# A nanobody against a bacterial ABC transporter domain

The surface covered by this nanobody lay on a bacterial ABC transporter domain-containing protein, where helices and loops met a short stretch of strand. Leucine, methionine and aromatic side chains were mixed there with charged residues and backbone groups available for hydrogen bonding.

Target sequence: MLEVKDINVYYGNIHALKDVSFNVNDGEIVALIGANGAGKSTTLKTVSGLLRSRTGDIVFNGKSIAHTEPYKLVSEGLAHVPEGRRIFLQMTVLENLEMGAYTQKDGIKEGIDDIFRRFPRLKHRKNQIAGTLSGGEQQMLAMGRAMMSHPKLLMLDEPSMGLAPILVQQIFDIIKELHAAGTTILLVEQNAEMALAIADRAYVCESGRIVLSGTGAELAASDQIKRAYLGG

Starting nanobody: QLQLVESGGGLVQPGGSLRLSCAASGFTFSNSPMAWVRQPHGKGLEYIATINPDGSNTYYSDSVKGRFTISRDNAKNTLYLQMNSLKPEDTAMYYCARLELVGWIPRMYKGQGTQVTVSS

Predicted complex (target, then binder):
Amino acid sequence: MLEVKDINVYYGNIHALKDVSFNVNDGEIVALIGANGAGKSTTLKTVSGLLRSRTGDIVFNGKSIAHTEPYKLVSEGLAHVPEGRRIFLQMTVLENLEMGAYTQKDGIKEGIDDIFRRFPRLKHRKNQIAGTLSGGEQQMLAMGRAMMSHPKLLMLDEPSMGLAPILVQQIFDIIKELHAAGTTILLVEQNAEMALAIADRAYVCESGRIVLSGTGAELAASDQIKRAYLGG
Amino acid sequence: QLQLVESGGGLVQPGGSLRLSCAASGFTFSNSPMAWVRQPHGKGLEYIATINPDGSNTYYSDSVKGRFTISRDNAKNTLYLQMNSLKPEDTAMYYCARLELVGWIPRMYKGQGTQVTVSS
């Protein structure tokens, strides 16, 4: 599905990603965990074409995307839910969902019906201005918008951040549901315990480098990860 | 180069009407949702109307609903705002805005604006 090969990303003179390599296989949940500032969001922005790596390559379904414009990646089946609930705050719930379907020729109504089945709170608020939603509802809307593109790969940037525990659980339940339906997922999270619990494989990012990898279970059992990320 | 050029503003009495136009170039107009936003002097931007790419779906803020109509002509790359029953509180700089998702991040690009003044 996705192969990231020795990418090096700079913010001016700051070397933000340092020879970062990882892969995501079809039908997997892969987690990228690490502290704030470790390079997790920079990695997703680079895969999405919002940033360019100076060196290395990114391969999506056998094709290099290192120089592909972001709008073309949507048509190829790559969706990204950025951190910060990045939605059109002055548009309705329904209009935000329709923005996610701009590559679809038909089936938009069926797609919206599926989103409302998964997120019933959005259905009741479909004509409400998105900026008046709660933070949890805005996060669900950002996820629903990405799902409207019917992605092959769904990338999630800290989808549980700043949410009450019950909403965090609902977000992770939706991630598991999408994976069970066949969606490949790359999950960036600071909540290492919950991310590792659902991930098939995970990578640990520190200071712009991949420092560990393994199955979710192997990393959850690791003394190093327990001390660093799991409270123990 | 992306350009949004607003026109049709001016001075009008309360109860009057104006029609704003926005000439768009440098992007595929028919694929973009568009908006009108306004900024009263010394205040923040207010989103007043949006329209989807094919014109089939529109939204209006409560402050203009029933009085203003957004429309578009994709053959002419032009966005319109028909403003009826104008009030002194509608006095503002009016901007045409292009809305876009770039890597799933919302972006707004606005023009230079056209002044609308409603005063007796």

All complexes were predicted, and effects on binding were computed from them rather than measured. Residues are numbered sequentially along each chain, not by an antibody convention.

The starting binder relied mainly on its third complementarity-determining region (CDR3), whose hydrophobic residues from L99 to P106 spread across the target. Outside that loop, binder P33 rested on target M99, and binder Y47 on target Q90. Each trial made one substitution in the best design so far.

## CDR3 around target R145

The first trial, L101M, was predicted to be tolerated, with no clear gain. The leucine had lain against target F88 and R145. The more flexible methionine could not be placed reliably, leaving its contacts unknown, and leucine stayed.

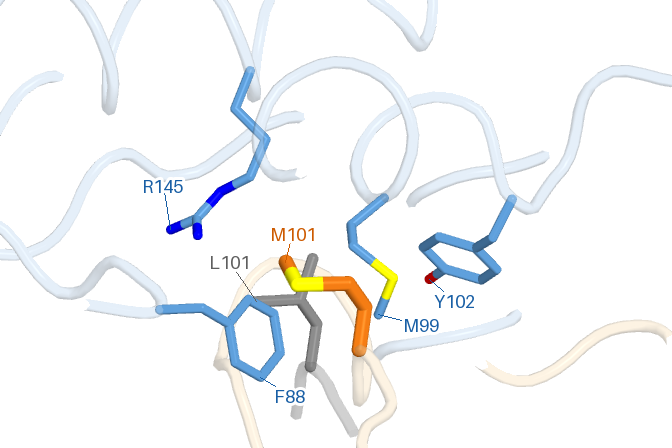
L101M near target F88, M99 and R145, with the old side chain gray, the new one orange and target residues blue. Each close-up shows one of several predicted models, with close polar atoms joined by dashes; only those that persist from model to model count as bonds in the text.

With W104Q, the modelled interaction was about as strong as before. The tryptophan had touched target V74, A79, H80, G100, R145, A146 and S149, and made a backbone hydrogen bond to R145. Glutamine's position was uncertain, but the result hinted that the large ring contributed less than its contacts implied. The substitution was not kept.

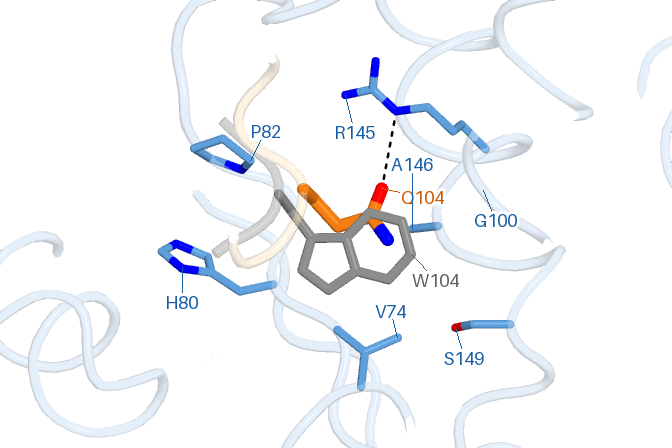
W104Q among target V74, H80, R145 and S149.

W104F gave a poorer predicted binder and was discarded. Phenylalanine is aromatic like tryptophan, yet it fared worse than glutamine. No dependable arrangement emerged to show why.

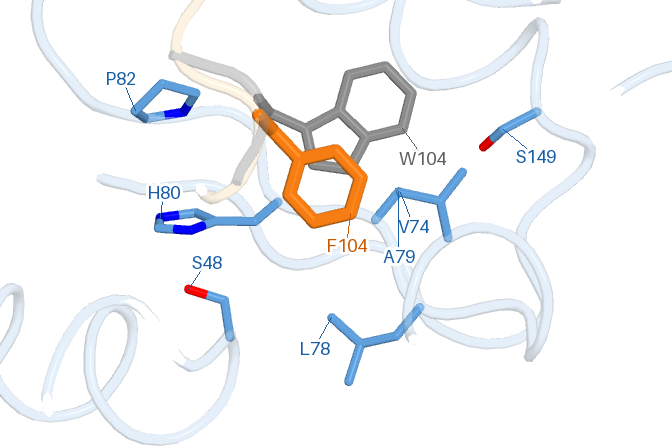
W104F beside target V74, A79, H80 and P82.

## CDR2 and target Y102

P53N, in CDR2, was predicted to be advantageous and was carried forward. The proline had made no consistent contact, whereas the asparagine hydrogen-bonded to the backbone of target Y102. Proline cannot donate a hydrogen bond, so a polar residue probably suited this backbone better, although freeing the loop from the proline ring may also have helped.

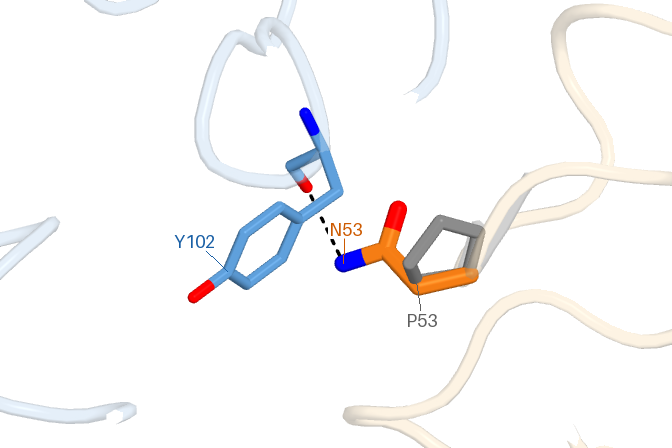
P53N and target Y102, with the old binder superposed on the new pose.

## CDR3 along the target's loops

L99I, made in the P53N design, weakened the modelled interaction and was dropped. The leucine, near the start of CDR3, had nestled against target M91 and M99. Isoleucine branches closer to the backbone and may have fitted these methionines less well, but its placement was too uncertain to confirm this.

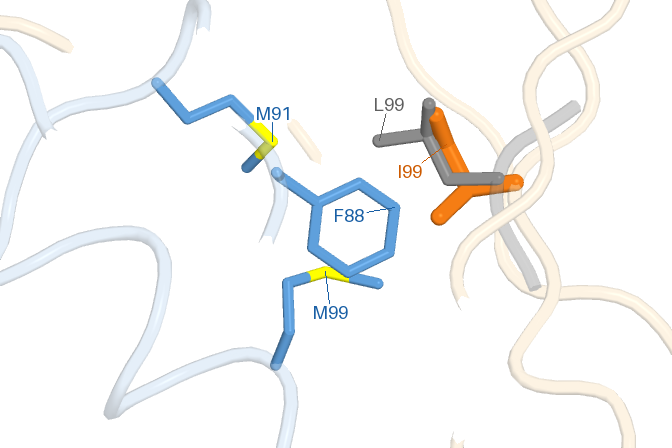
L99I beside target F88, M91 and M99.

I105D was predicted to be damaging. The isoleucine had covered target L50 and P82, while the aspartate formed a salt bridge with target R86. Elsewhere, binder N31 gained contact with target Y71, and binder P33 and L101 with target Y102. However, binder T50 lost its hydrogen bond to target E95, and binder L99 and L101 parted from target M91 and M99, respectively. The charge pair apparently did not repay the lost packing and the wider rearrangement, and isoleucine was retained.

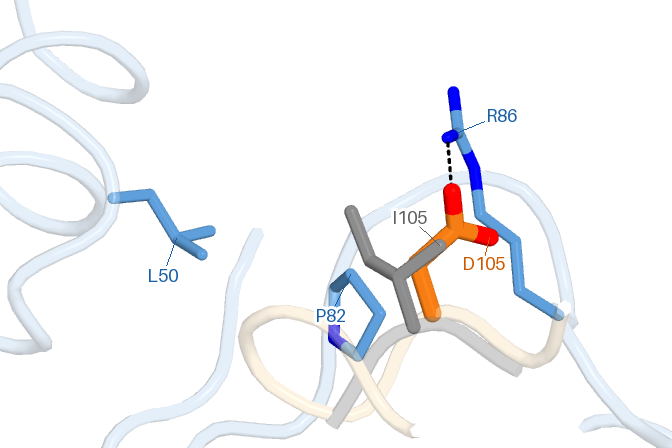
I105D with target L50, P82 and R86.

W104F, now tried alongside P53N, again left the nanobody less likely to bind, by the model. The tryptophan's broad contact around target H80 and R145 gave way to an unresolved arrangement. The cause remained unclear, and the substitution was rejected.

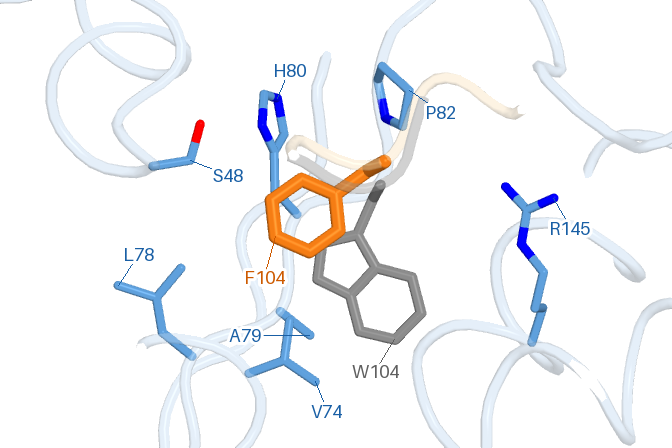
W104F near target V74, H80, P82 and R145.

V102I made little difference to predicted binding and was not adopted. The valine had sat against target L50, which the isoleucine only grazed, so the extra carbon seemed to offer no better fit.

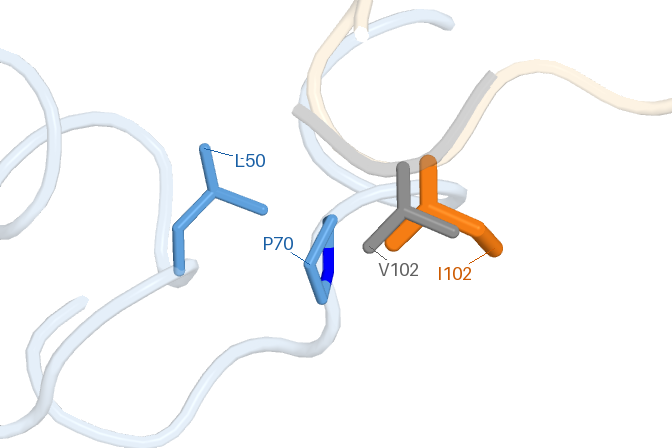
V102I next to target L50 and P70.

## CDR1 and the middle of CDR3

In CDR1, N31F was expected to bind about as well as the best design so far. The asparagine had only brushed target Y71 and Y102, and the phenylalanine found no lasting partner. A hydrophobic ring offers little without a surface to cover, which may explain the result. Asparagine remained.

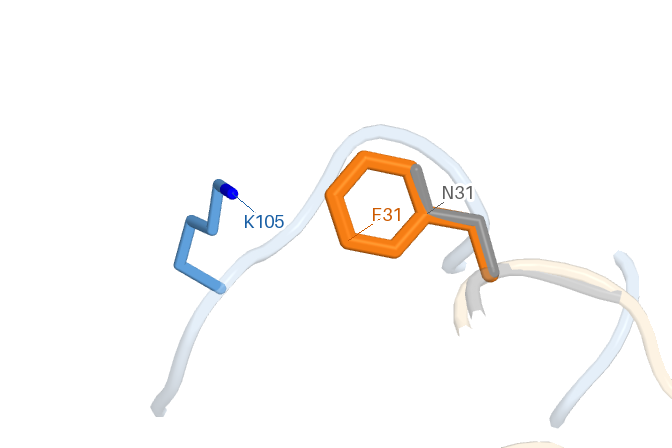
N31F and target K105, with the old binder overlaid on the new pose.

W104G produced a better predicted binder and joined P53N in the best design so far. All the tryptophan's packing disappeared, while the backbone hydrogen bond to target R145 survived. Those contacts alone did not explain the gain. Glycine can adopt backbone angles that other residues disfavor, so it may have let CDR3 settle more comfortably. That reading would also fit the failure of glutamine and phenylalanine to improve on tryptophan.

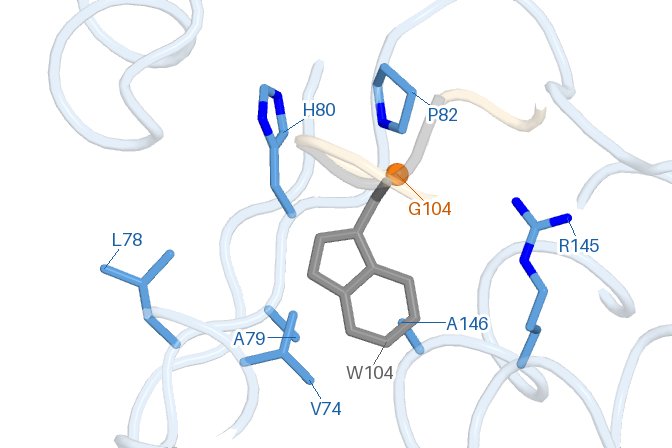
W104G among target V74, H80, R145 and A146.

Back in CDR1, S32Y left the modelled interaction essentially unchanged. The serine had no regular contact, and the tyrosine just reached target Y71, probably too lightly to matter. Serine was kept.

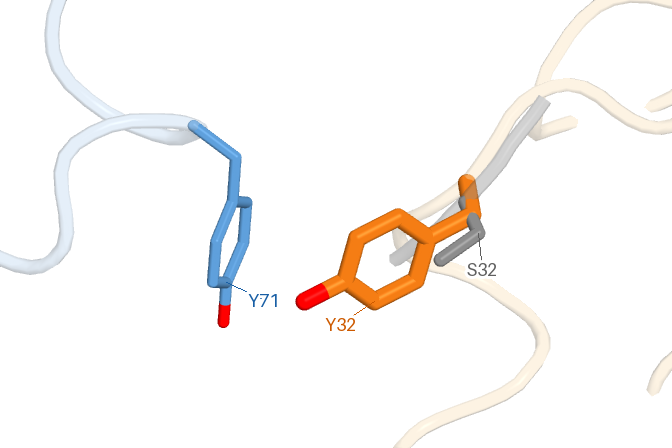
S32Y beside target Y71.

## The acidic face of a target helix

Y59R, just beyond CDR2, was predicted to be tolerated without benefit and was set aside. The tyrosine had leaned on target E98. The arginine lay against both E95 and E98 and formed salt bridges with them, while binder V102 lost contact with target L50. That loss, or the cost of stripping water from the charges, may have offset the attraction.

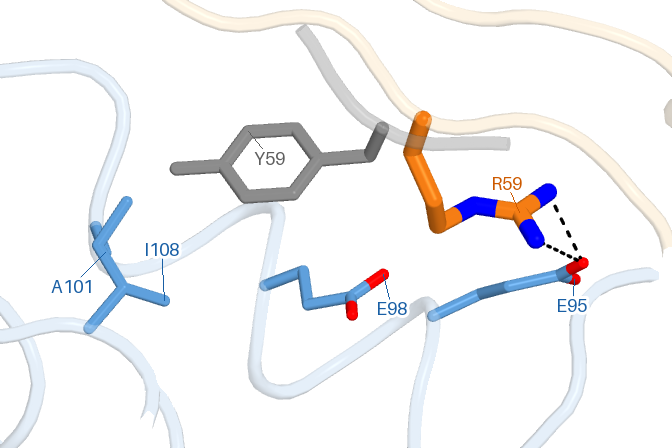
Y59R with target E95 and E98.

## CDR3 near target P82 and F88

I105P made the modelled interaction far weaker and was rejected. The isoleucine had rested on target P82, but no trustworthy geometry was obtained with proline. Proline restricts the backbone and removes its amide hydrogen, so it may have distorted the loop.

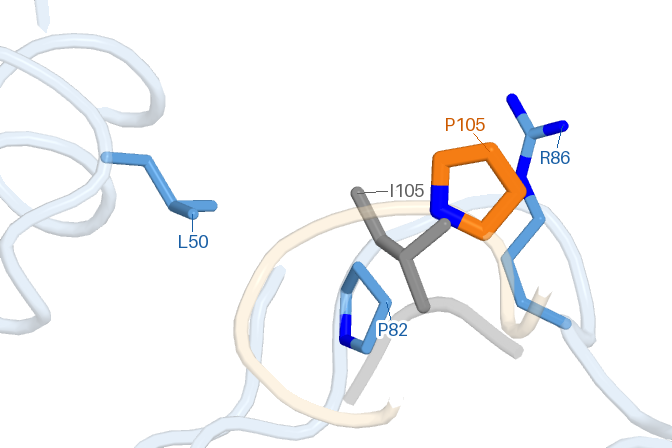
I105P near target L50, P82 and R86.

R107W was expected to be a much weaker binder, and arginine stayed. The arginine had only skimmed target F88, and the tryptophan could not be located with confidence. So slight a contact did not account for so large a loss, and an effect on loop shape or charge was only a possibility.

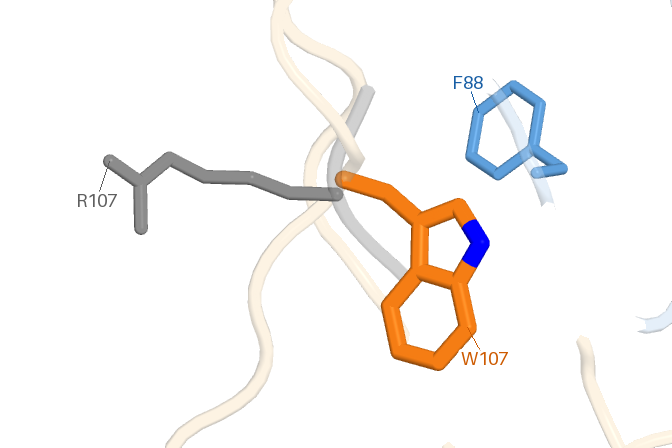
R107W beside target F88.

## The target's methionines

P33W, in CDR1, was predicted to be highly advantageous and was carried forward. The proline had touched target M99 and Y102. The tryptophan kept M99, left Y102 and extended over M91 and E98. Binder N57 also gained a hydrogen bond to target E98, while binder L99 lost contact with target M99. Flexible, polarizable methionines pack well against aromatic rings, and this pairing, with the new hydrogen bond, probably underlay the gain.

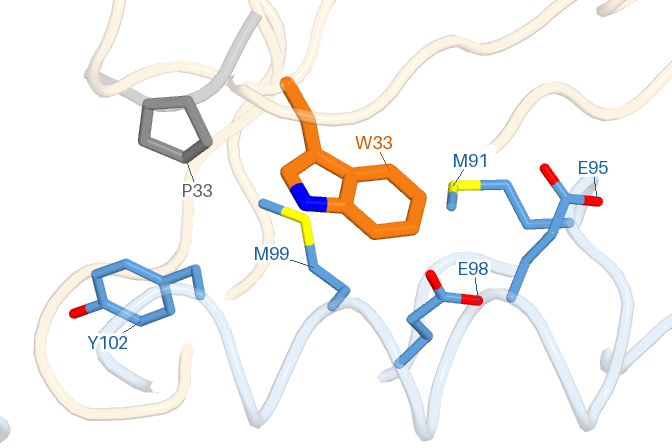
P33W among target M91, E98, M99 and Y102.

## The patch around target L50 and P70

Repeated in the design carrying P33W, V102I was again neutral for predicted binding. The valine now touched target L50 and P70, whereas the isoleucine touched P70 and Y71. Trading one hydrophobic neighbor for another seemed an even exchange, and valine was retained.

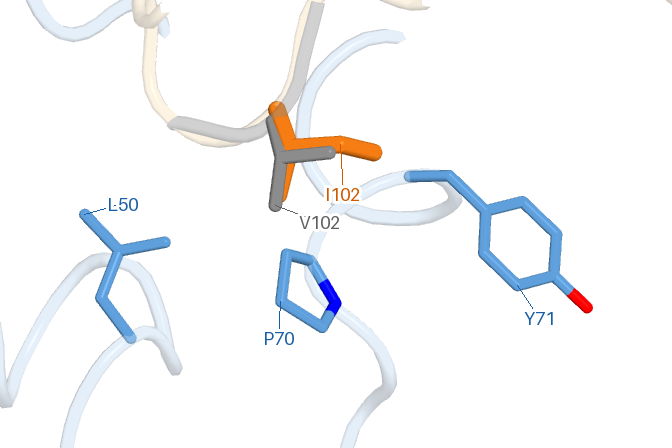
V102I with target L50, P70 and Y71.

## The whole interface

The best design overall was P33W/P53N/W104G. It was a far better predicted binder than the starting nanobody, and its interface was modelled with confidence.

Final nanobody: QLQLVESGGGLVQPGGSLRLSCAASGFTFSNSWMAWVRQPHGKGLEYIATINNDGSNTYYSDSVKGRFTISRDNAKNTLYLQMNSLKPEDTAMYYCARLELVGGIPRMYKGQGTQVTVSS

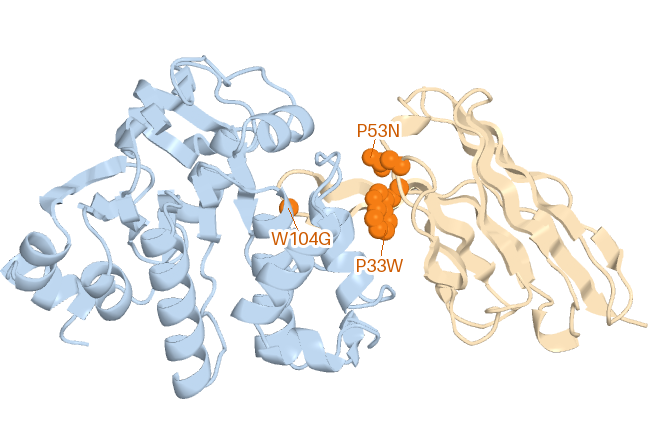
The final complex, with the target pale blue, the binder pale orange and the P33W/P53N/W104G substitutions as orange spheres.

The predictions favored a large aromatic side chain at binder position 33, over target M91 and M99, and a hydrogen-bonding residue at 53, facing the backbone of target Y102. At 104 they favored glycine, with binder G103 and G104 making backbone hydrogen bonds to target H80 and R145, respectively.

Hydrophobic CDR3 residues supplied much of the remaining contact: binder L99, L101 and P106 around target F88, binder V102 on target L50 and P70, and binder I105 on target P82. Neutral polar groups on binder T50, N57 and Y59 served the target's acidic E95 and E98, while binder L45 and Y47 met target Q90. Several of these positions were never varied, so their preferences remained untested.

The predictions argued against isoleucine at binder position 99, phenylalanine at 104, aspartate or proline at 105, and tryptophan at 107. They gave no reward for the new salt bridges or for rings at the peripheral positions 31 and 32. Added bulk was favored where it could lie across the target's methionines, and a bare backbone where CDR3 passed target H80 and R145.